Changes to an antibody Fv against a Mesorhizobium OmpR/PhoB-type domain

The target was an OmpR/PhoB-type domain-containing protein from an unclassified Mesorhizobium.

Target sequence: MSETCPCCRQPIPEIVDLTVDQSGILVRNGRFAALTRQEFSVFEDLRTAFPRMRSQEQLLTALYWDRPNEVPELKIIDVFVCKLRKKIKPLGLQIQTVWGQGYRFVPVATTGAANE

Starting Fv, numbered sequentially along each chain: VH: DVQLQESGPSLVKPSQTLSLTCSVTGDSVTSGTWSWIRKFPGNRLEYMGYVNIIGSTFYNPSLKSRISITRDTSKNQYYLDLNSVTTEDTATYYCANIEEGYWGQGTLVTVSA VL: DIVLTQSPATLSVTPGNSVSLSCRASQSISSELHWYQQKSHESPRLLIKYASTSVSGIPSRFSGSGSGTDFTLSINSVETEDFGMYFCQQLYSKLSTFGGGTKLEIK

The two are predicted to dock like this:
């Protein structure tokens, strides 16, 4: 029995038509987003962790693992997520806020409507 | 009953690509996160990477330039490719679903001239 | 990388006695830790998930406790079948890591 997305109750599809360049460029459906280094790191952490939720602490650890003496306060993650959400919304991609102050990537169906 | 079975060569020459297959039965390769893990001589375990439900991959940074994990949903299999191997890559390789605690039996791969 | 330090490296015990195995993380990992048993020539066997959650089919003499950085696997009344290697694994980061293991052997 296949698992379904808790948000839309459809089978969880692969995300088709998304191209991810390691320079931080996302391309989907003839649209693109240019992410900063921090925004791209958040996006990739959430996308690769799906379906698991990632807390602010987990995201901060992932972004600053190689700079332990330069770790900013947890609230910076909310800023990166806010900026990231605005940039990926035109591509039909979403980030869900999860109770307990964490975040989760939300896949979209390969057919039907992009989430605007 | 979920079962995982590794297959592939037991001997690989230095500088070649190590390629392994994990055959999954009792579950779909698209319904979980599927990992590769290796155990070196001396019992040290190293997490190599995974492919998740939506096909996204994560790789151990120490291996990132050499590793590729892919899957074939029609065969219900996923794969490890490790490029440019050296004798330091000699290990027992496991496929696993670490969220559920399912592991294959492991396959010893020796890298030798 | 999150380092997991297991102690002791070897633990000798007479069957019937109880033991505790330690796993310490280099940073808080909440409760994102699994305990495994691996006997010679066998696959790892999941004993405890998420620090303290029991696994179906595992004898009740195995229990886990702890959160944050300090975790303990307890085995009440060790049986001869329990001898082998025990290791912990953190799942807090996407790069999962393992402890060095504790060998449980007969005294």
């Amino acid at each position: 029995m296949s698992e379904t997305c808790p948000c839309c109750r459809q089978p969880i599809p692969e995300i088709v038509d998304l191209t991810v360049d390691q320079s931080g460029i996302l391309v989907r459906n003839g649209r693109f987003a240019a992410l900063t280094r921090q925004e791209f790191s958040v996006f990739e952490d959430l996308r690769t962790a799906f379906p698991r939720m990632r807390s602010q602490e987990q995201l901060l650890t992932a972004l600053y693992w190689d700079r332990p003496n330069e770790v900013p306060e947890l609230k910076i993650i909310d800023v990166f997520v806010c900026k990231l959400r605005k940039k990926i919304k035109p591509l039909g991609l979403q980030i869900q806020t999860v109770w307990g102050q964490g975040y989760r990537f939300v896949p979209v169906a390969t057919t039907g409507a992009a989430n605007e | 009953d979920v079962q995982l079975q590794e297959s592939g060569p037991s001997l690989v020459k230095p500088s070649q690509t190590l390629s392994l297959t994990c055959s999954v039965t009792g579950d779909s390769v698209t319904s979980g996160t599927w990992s590769w893990i290796r155990k070196f001589p001396g019992n040290r375990l190293e997490y190599m990477g995974y492919v998740n439900i939506i096909g996204s991959t994560f790789y151990n940074p120490s291996l990132k330039s050499r590793i590729s994990i892919t899957r074939d949903t029609s065969k219900n299999q996923y794969y490890l490719d490790l490029n440019s191997v050296t004798t330091e890559d000699t290990a027992t390789y496991y496929c696993a679903n670490i969220e559920e605690g399912y592991w294959g039996q492991g396959t010893l791969v020796t890298v030798s001239a | 990388d999150i380092v997991l330090t297991q102690s002791p490296a070897t633990l000798s015990v007479t069957p019937g006695n109880s033991v505790s195995l330690s796993c310490r993380a280099s940073q808080s990992i909440s409760s994102e830790l699994h305990w495994y048993q691996q006997k010679s020539h066998e696959s790892p066997r999941l004993l405890i998930k998420y620090a303290s959650t029991s696994v179906s089919g595992i004898p009740s003499r195995f229990s886990g406790s702890g959160s944050g950085t300090d975790f303990t696997l307890s085995i009440n009344s060790v049986e001869t079948e329990d001898f082998g290697m025990y290791f912990c694994q953190q799942l807090y980061s996407k790069l999962s890591t393992f402890g060095g293991g504790t060998k449980l052997e007969i005294k």

All structures and binding outcomes here were computed, and none was measured at the bench.

The first trial made heavy E99T in CDR-H3, where Glu99 formed a salt bridge with target Arg52. The variant was predicted to bind about as strongly as the starting design, which remained the incumbent. Thr99 made no lasting contact, but heavy Ser28 and Thr30 gained hydrogen bonds to target Glu3, perhaps offsetting the lost bridge.

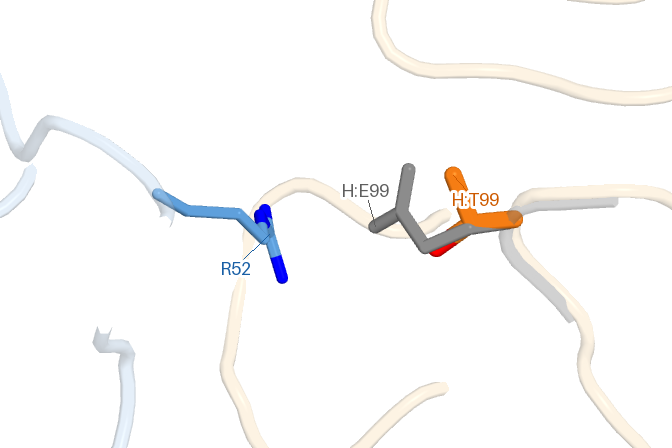
Heavy E99T near target Arg52, with the old side chain gray, the new one orange and target residues blue. Only one of the repeated predictions is pictured each time, with dashes for its possible hydrogen bonds; the text goes by what most predictions agree on, which may be fewer bonds.

Trial 2 combined heavy S31N with light Y92Q. Ser31, in CDR-H1, grazed target Glu3, while Tyr92, in CDR-L3, lay against target Gln58 and made backbone hydrogen bonds to it and Arg54. The predicted hold was looser. The variant could not be placed reliably; losing the aromatic ring may have mattered, but neither change was tested alone.

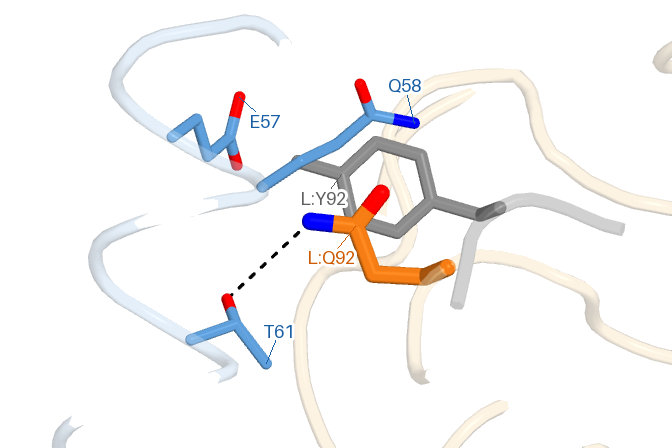
Light Y92Q with target Glu57, Gln58 and Thr61.

Trial 3 made heavy T33R at a CDR-H1 threonine that brushed target Phe50. Predicted affinity fell, and the model settled on no dependable binding mode. A long, positive side chain may have been hard to fit so near target Phe50 and Arg52.

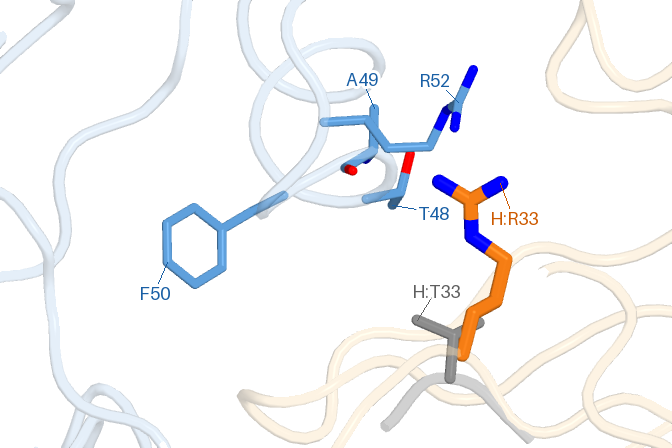
Heavy T33R overlaid on the incumbent's pose, with target Thr48, Ala49, Phe50 and Arg52.

Trial 4 paired heavy N52D with light E32N. Asn52, in CDR-H2, hydrogen-bonded to the backbone of target Arg47, Thr48 and Phe50, and Glu32, in CDR-L1, formed a salt bridge with target Arg52. The modelled interaction lost strength, and its geometry was uncertain. Aspartate cannot donate hydrogen bonds to backbone carbonyls as asparagine can, and Asn32 lacked the charge for a salt bridge, so either could have been responsible.

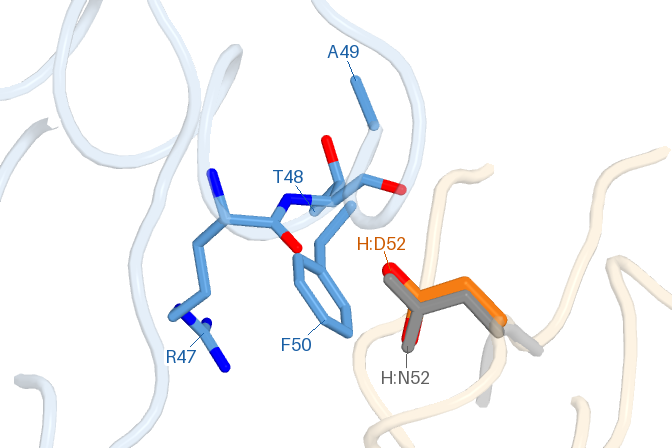
Heavy N52D overlaid on the incumbent's pose, with target Arg47, Thr48, Ala49 and Phe50.

Trial 5 made light Y92W, replacing the tyrosine that rested on target Gln58. This binder was predicted to engage the target more tightly and became the incumbent. Trp92 kept the backbone hydrogen bonds and spread across target Glu57, Gln58 and Thr61. The broader ring probably covered more of that helix, whose polar side chains also offer aliphatic carbons to lie against.

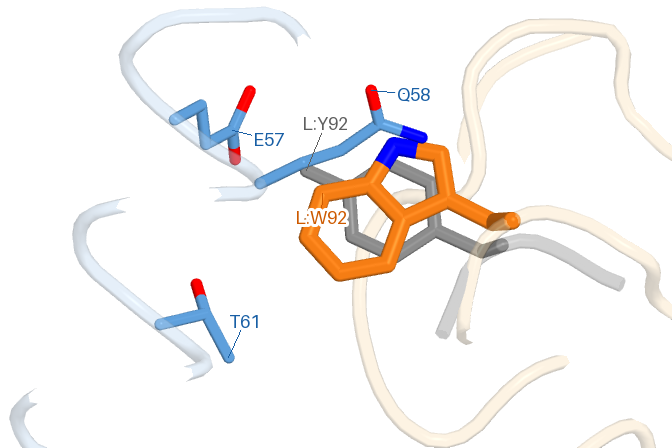
Light Y92W with target Glu57, Gln58 and Thr61.

Trial 6 combined heavy S28V and I53L. Ser28, in CDR-H1, skimmed target Glu3, and Ile53, in CDR-H2, sat against target Ile12, Phe50 and Pro51. Predicted binding was on par with the incumbent, which stayed. Val28 made no persistent contact, and Leu53 kept Phe50 and Pro51 but not Ile12, while heavy Arg71 gained a salt bridge to target Glu14. The hydrophobic patch seemed to accept either isomer.

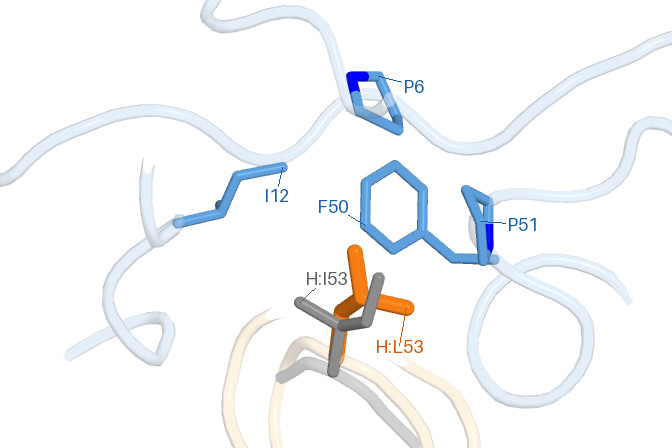
Heavy I53L with target Pro6, Ile12, Phe50 and Pro51.

Trial 7 made heavy T30I, in CDR-H1, where the threonine had only glancing contact with target Glu3. The variant was predicted to bind less strongly. Ile30 found no stable partner, although heavy Ile54 picked up target Ile15. The contacts did not explain the decline.

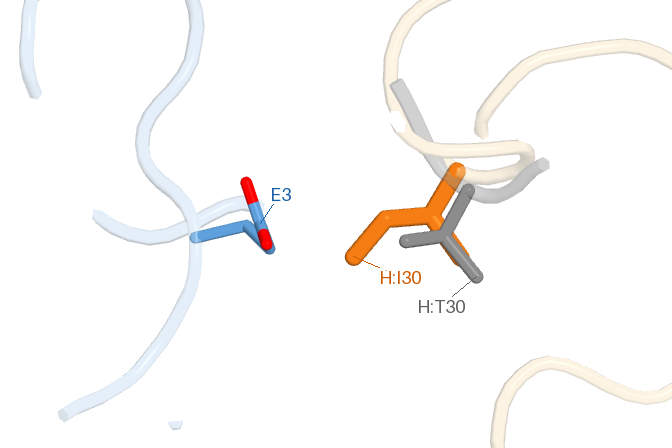
Heavy T30I with target Glu3.

Trial 8 made heavy D27L and S28Y in the same loop. Asp27 had no regular contact, and Ser28 just reached target Glu3. The predicted hold was neither tighter nor looser, so the incumbent stood. Neither new residue engaged the target, suggesting that both lay outside the useful interface. Light Glu32 lost its bridge to target Arg52 without evident cost.

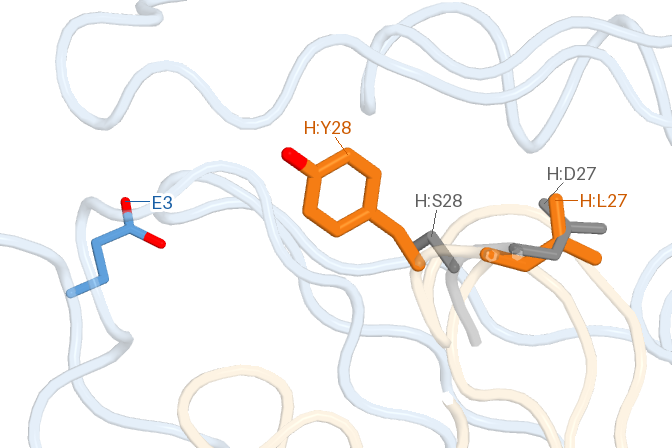
Heavy D27L and S28Y with target Glu3.

Trial 9 made light L91Y, in CDR-L3, where the leucine's backbone hydrogen-bonded to target Arg52. Predicted affinity held roughly steady, and the change was not kept. Tyr91 preserved the bond, which needs no particular side chain, and added contact with the arginine that apparently contributed little.

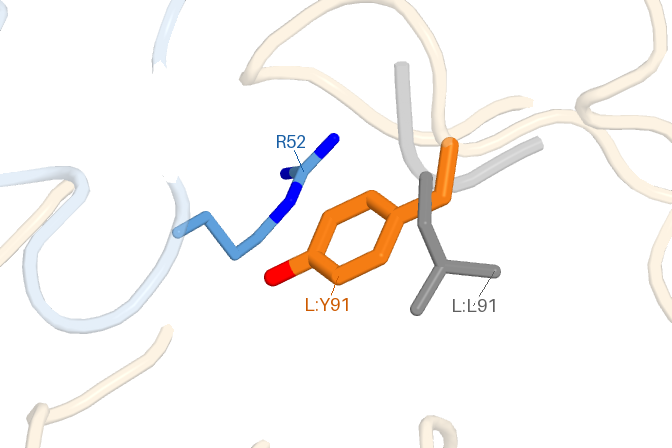
Light L91Y with target Arg52.

Trial 10 paired heavy S31I with heavy T57S. Ser31 lightly touched target Glu3, as Thr57, in CDR-H2, did target Thr48. The computed interaction weakened. Ile31 grazed target Pro6, Ser57 still brushed Thr48, and light Glu32 lost its bridge to target Arg52. That loss had been tolerated in trial 8, so it was an incomplete explanation.

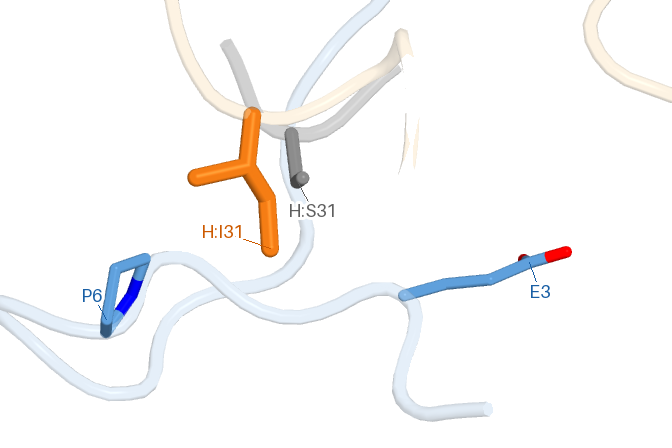
Heavy S31I with target Glu3 and Pro6.

Trial 11 made heavy S31V alone, at the same serine beside target Glu3. The binder was predicted to engage less tightly than the incumbent. Val31 only skimmed target Thr4. Every variant replacing Ser31 had fared worse, hinting that a small hydroxyl side chain suited this edge, though only here was the position isolated.

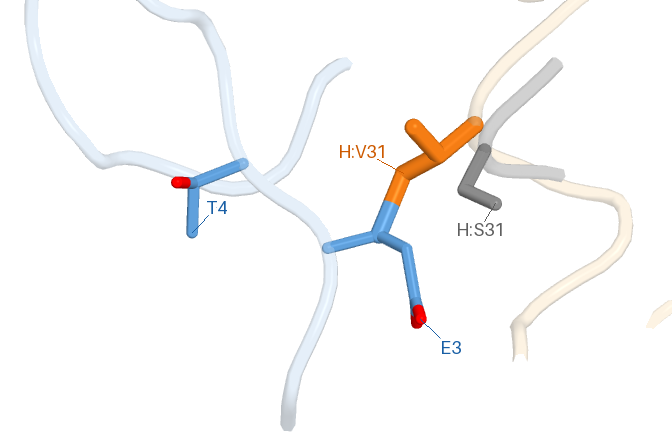
Heavy S31V with target Glu3 and Thr4.

Trial 12 combined heavy I54G and E99S. Ile54, in CDR-H2, nestled against target Phe50, Phe105 and Pro107, while Glu99 made only marginal contact with target Arg52 in this incumbent. Predicted binding was far looser, with no trustworthy placement. Since threonine had been tolerated at position 99, the likelier cause was glycine, which would uncover the hydrophobic patch and loosen the loop, but the pairing left this unproven.

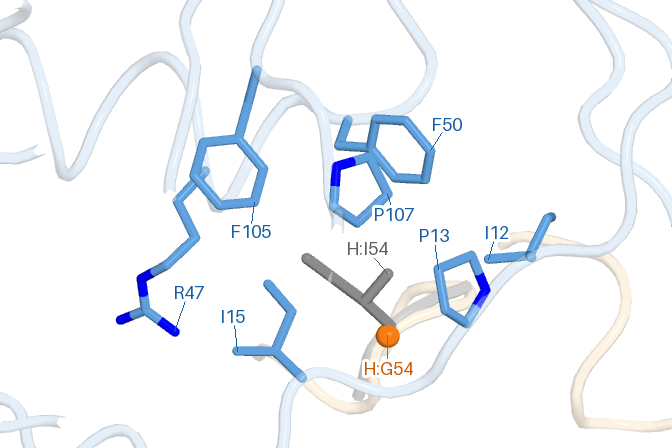
Heavy I54G overlaid on the incumbent's pose, with target Ile12, Pro13, Ile15, Arg47, Phe50, Phe105 and Pro107.

Trial 13 made heavy E99N and light E32D. Both glutamates flanked target Arg52, Glu99 loosely and Glu32 through a salt bridge. The variant was predicted to bind far less strongly, and its position on the target was unresolved. Neutralizing one acid while shortening the other may have left the arginine without a partner.

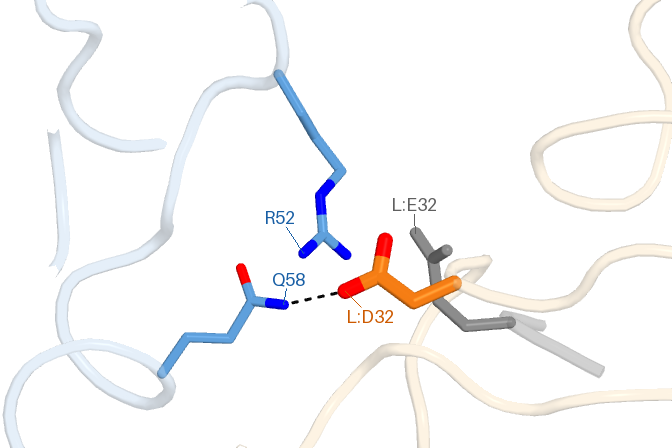
Light E32D with target Arg52 and Gln58.

Trial 14 made light Q27H and L91K. Gln27, in CDR-L1, brushed target Thr61, and Leu91 made its backbone hydrogen bond to target Arg52. The predicted hold was tighter, and both changes entered the incumbent. His27 grazed target Glu57 and Thr61, Lys91 only skimmed Arg52, and light Lys94 lost its salt bridge to target Asp45. These contacts did not account for the gain, and neither change could be credited alone.

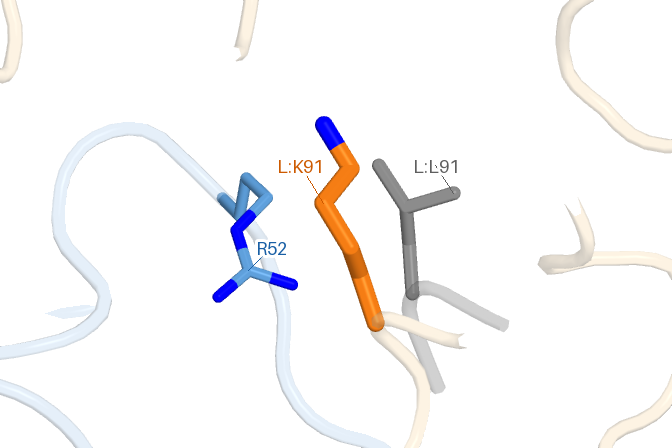
Light L91K with target Arg52.

Trial 15 made heavy E99Y, at a glutamate that was once more salt-bridged to target Arg52. Predicted affinity fell. Tyr99 lay along the arginine and hydrogen-bonded to it, light His27 met target Trp65, and light Lys94 regained its bridge to target Asp45. Given the neutral result with threonine, bulk may have mattered alongside the lost charge, as might the newly positive light Lys91 nearby.

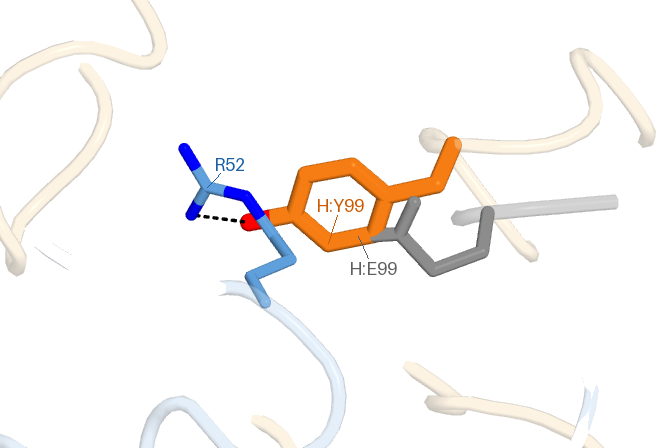
Heavy E99Y with target Arg52.

Trial 16 paired heavy S56A with light K94R. Ser56, in CDR-H2, hydrogen-bonded to target Arg47 and lay against it and Thr48, while Lys94, in CDR-L3, rested on target Asp45. The modelled interaction gained strength, and both changes were kept. Ala56 retained the packing without the hydrogen bond. Arg94 formed a salt bridge with Asp45 and a hydrogen bond to Thr48, despite approaching the like charge of target Arg54. Its guanidinium plausibly spanned those partners better than lysine had, though the alanine may also have helped.

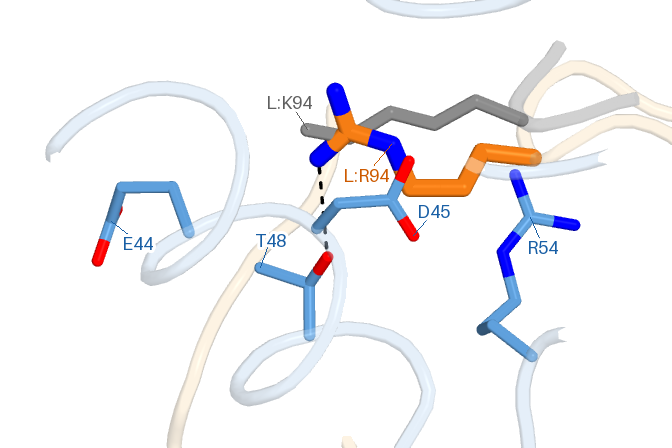
Light K94R with target Glu44, Asp45, Thr48 and Arg54.

That variant was the best overall, carrying heavy S56A and light Q27H, L91K, Y92W and K94R. It was predicted to bind far better than the start, with moderate confidence in the modelled interface.

Final design: VH: DVQLQESGPSLVKPSQTLSLTCSVTGDSVTSGTWSWIRKFPGNRLEYMGYVNIIGATFYNPSLKSRISITRDTSKNQYYLDLNSVTTEDTATYYCANIEEGYWGQGTLVTVSA VL: DIVLTQSPATLSVTPGNSVSLSCRASHSISSELHWYQQKSHESPRLLIKYASTSVSGIPSRFSGSGSGTDFTLSINSVETEDFGMYFCQQKWSRLSTFGGGTKLEIK

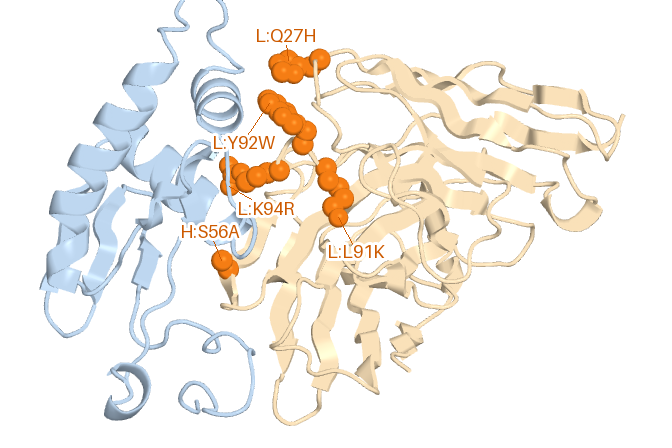
The final complex, with the target pale blue, the binder pale orange and side chains that differ from the start as orange spheres.

The predictions favored a binder that gripped the target from Asp45 to Thr61 with both chains. On the heavy chain, that meant Tyr50 and Asn52 hydrogen-bonding to the target backbone around Thr48, aliphatic side chains at 53 and 54 against target Phe50, Pro51 and Phe105, and a small residue at 56. On the light chain, it meant a broad aromatic at 92 over target Glu57, Gln58 and Thr61, the best isolated gain, and arginine at 94 facing target Asp45. Light His27 and Lys91 were favored as a pair, for unclear reasons. Target Arg52 was best served by light Glu32 and heavy Glu99 together, with the backbone of light Lys91 also bonding to it in the final model.

The predictions argued against weakening both acids at once, tyrosine at heavy 99, arginine at heavy 33, and branched hydrophobic residues at heavy 30 or 31, while added hydrophobicity at heavy 27 and 28 brought nothing. On the less certain evidence of paired changes, they also disfavored removing the amide at heavy 52, the side chain at heavy 54 or the ring at light 92.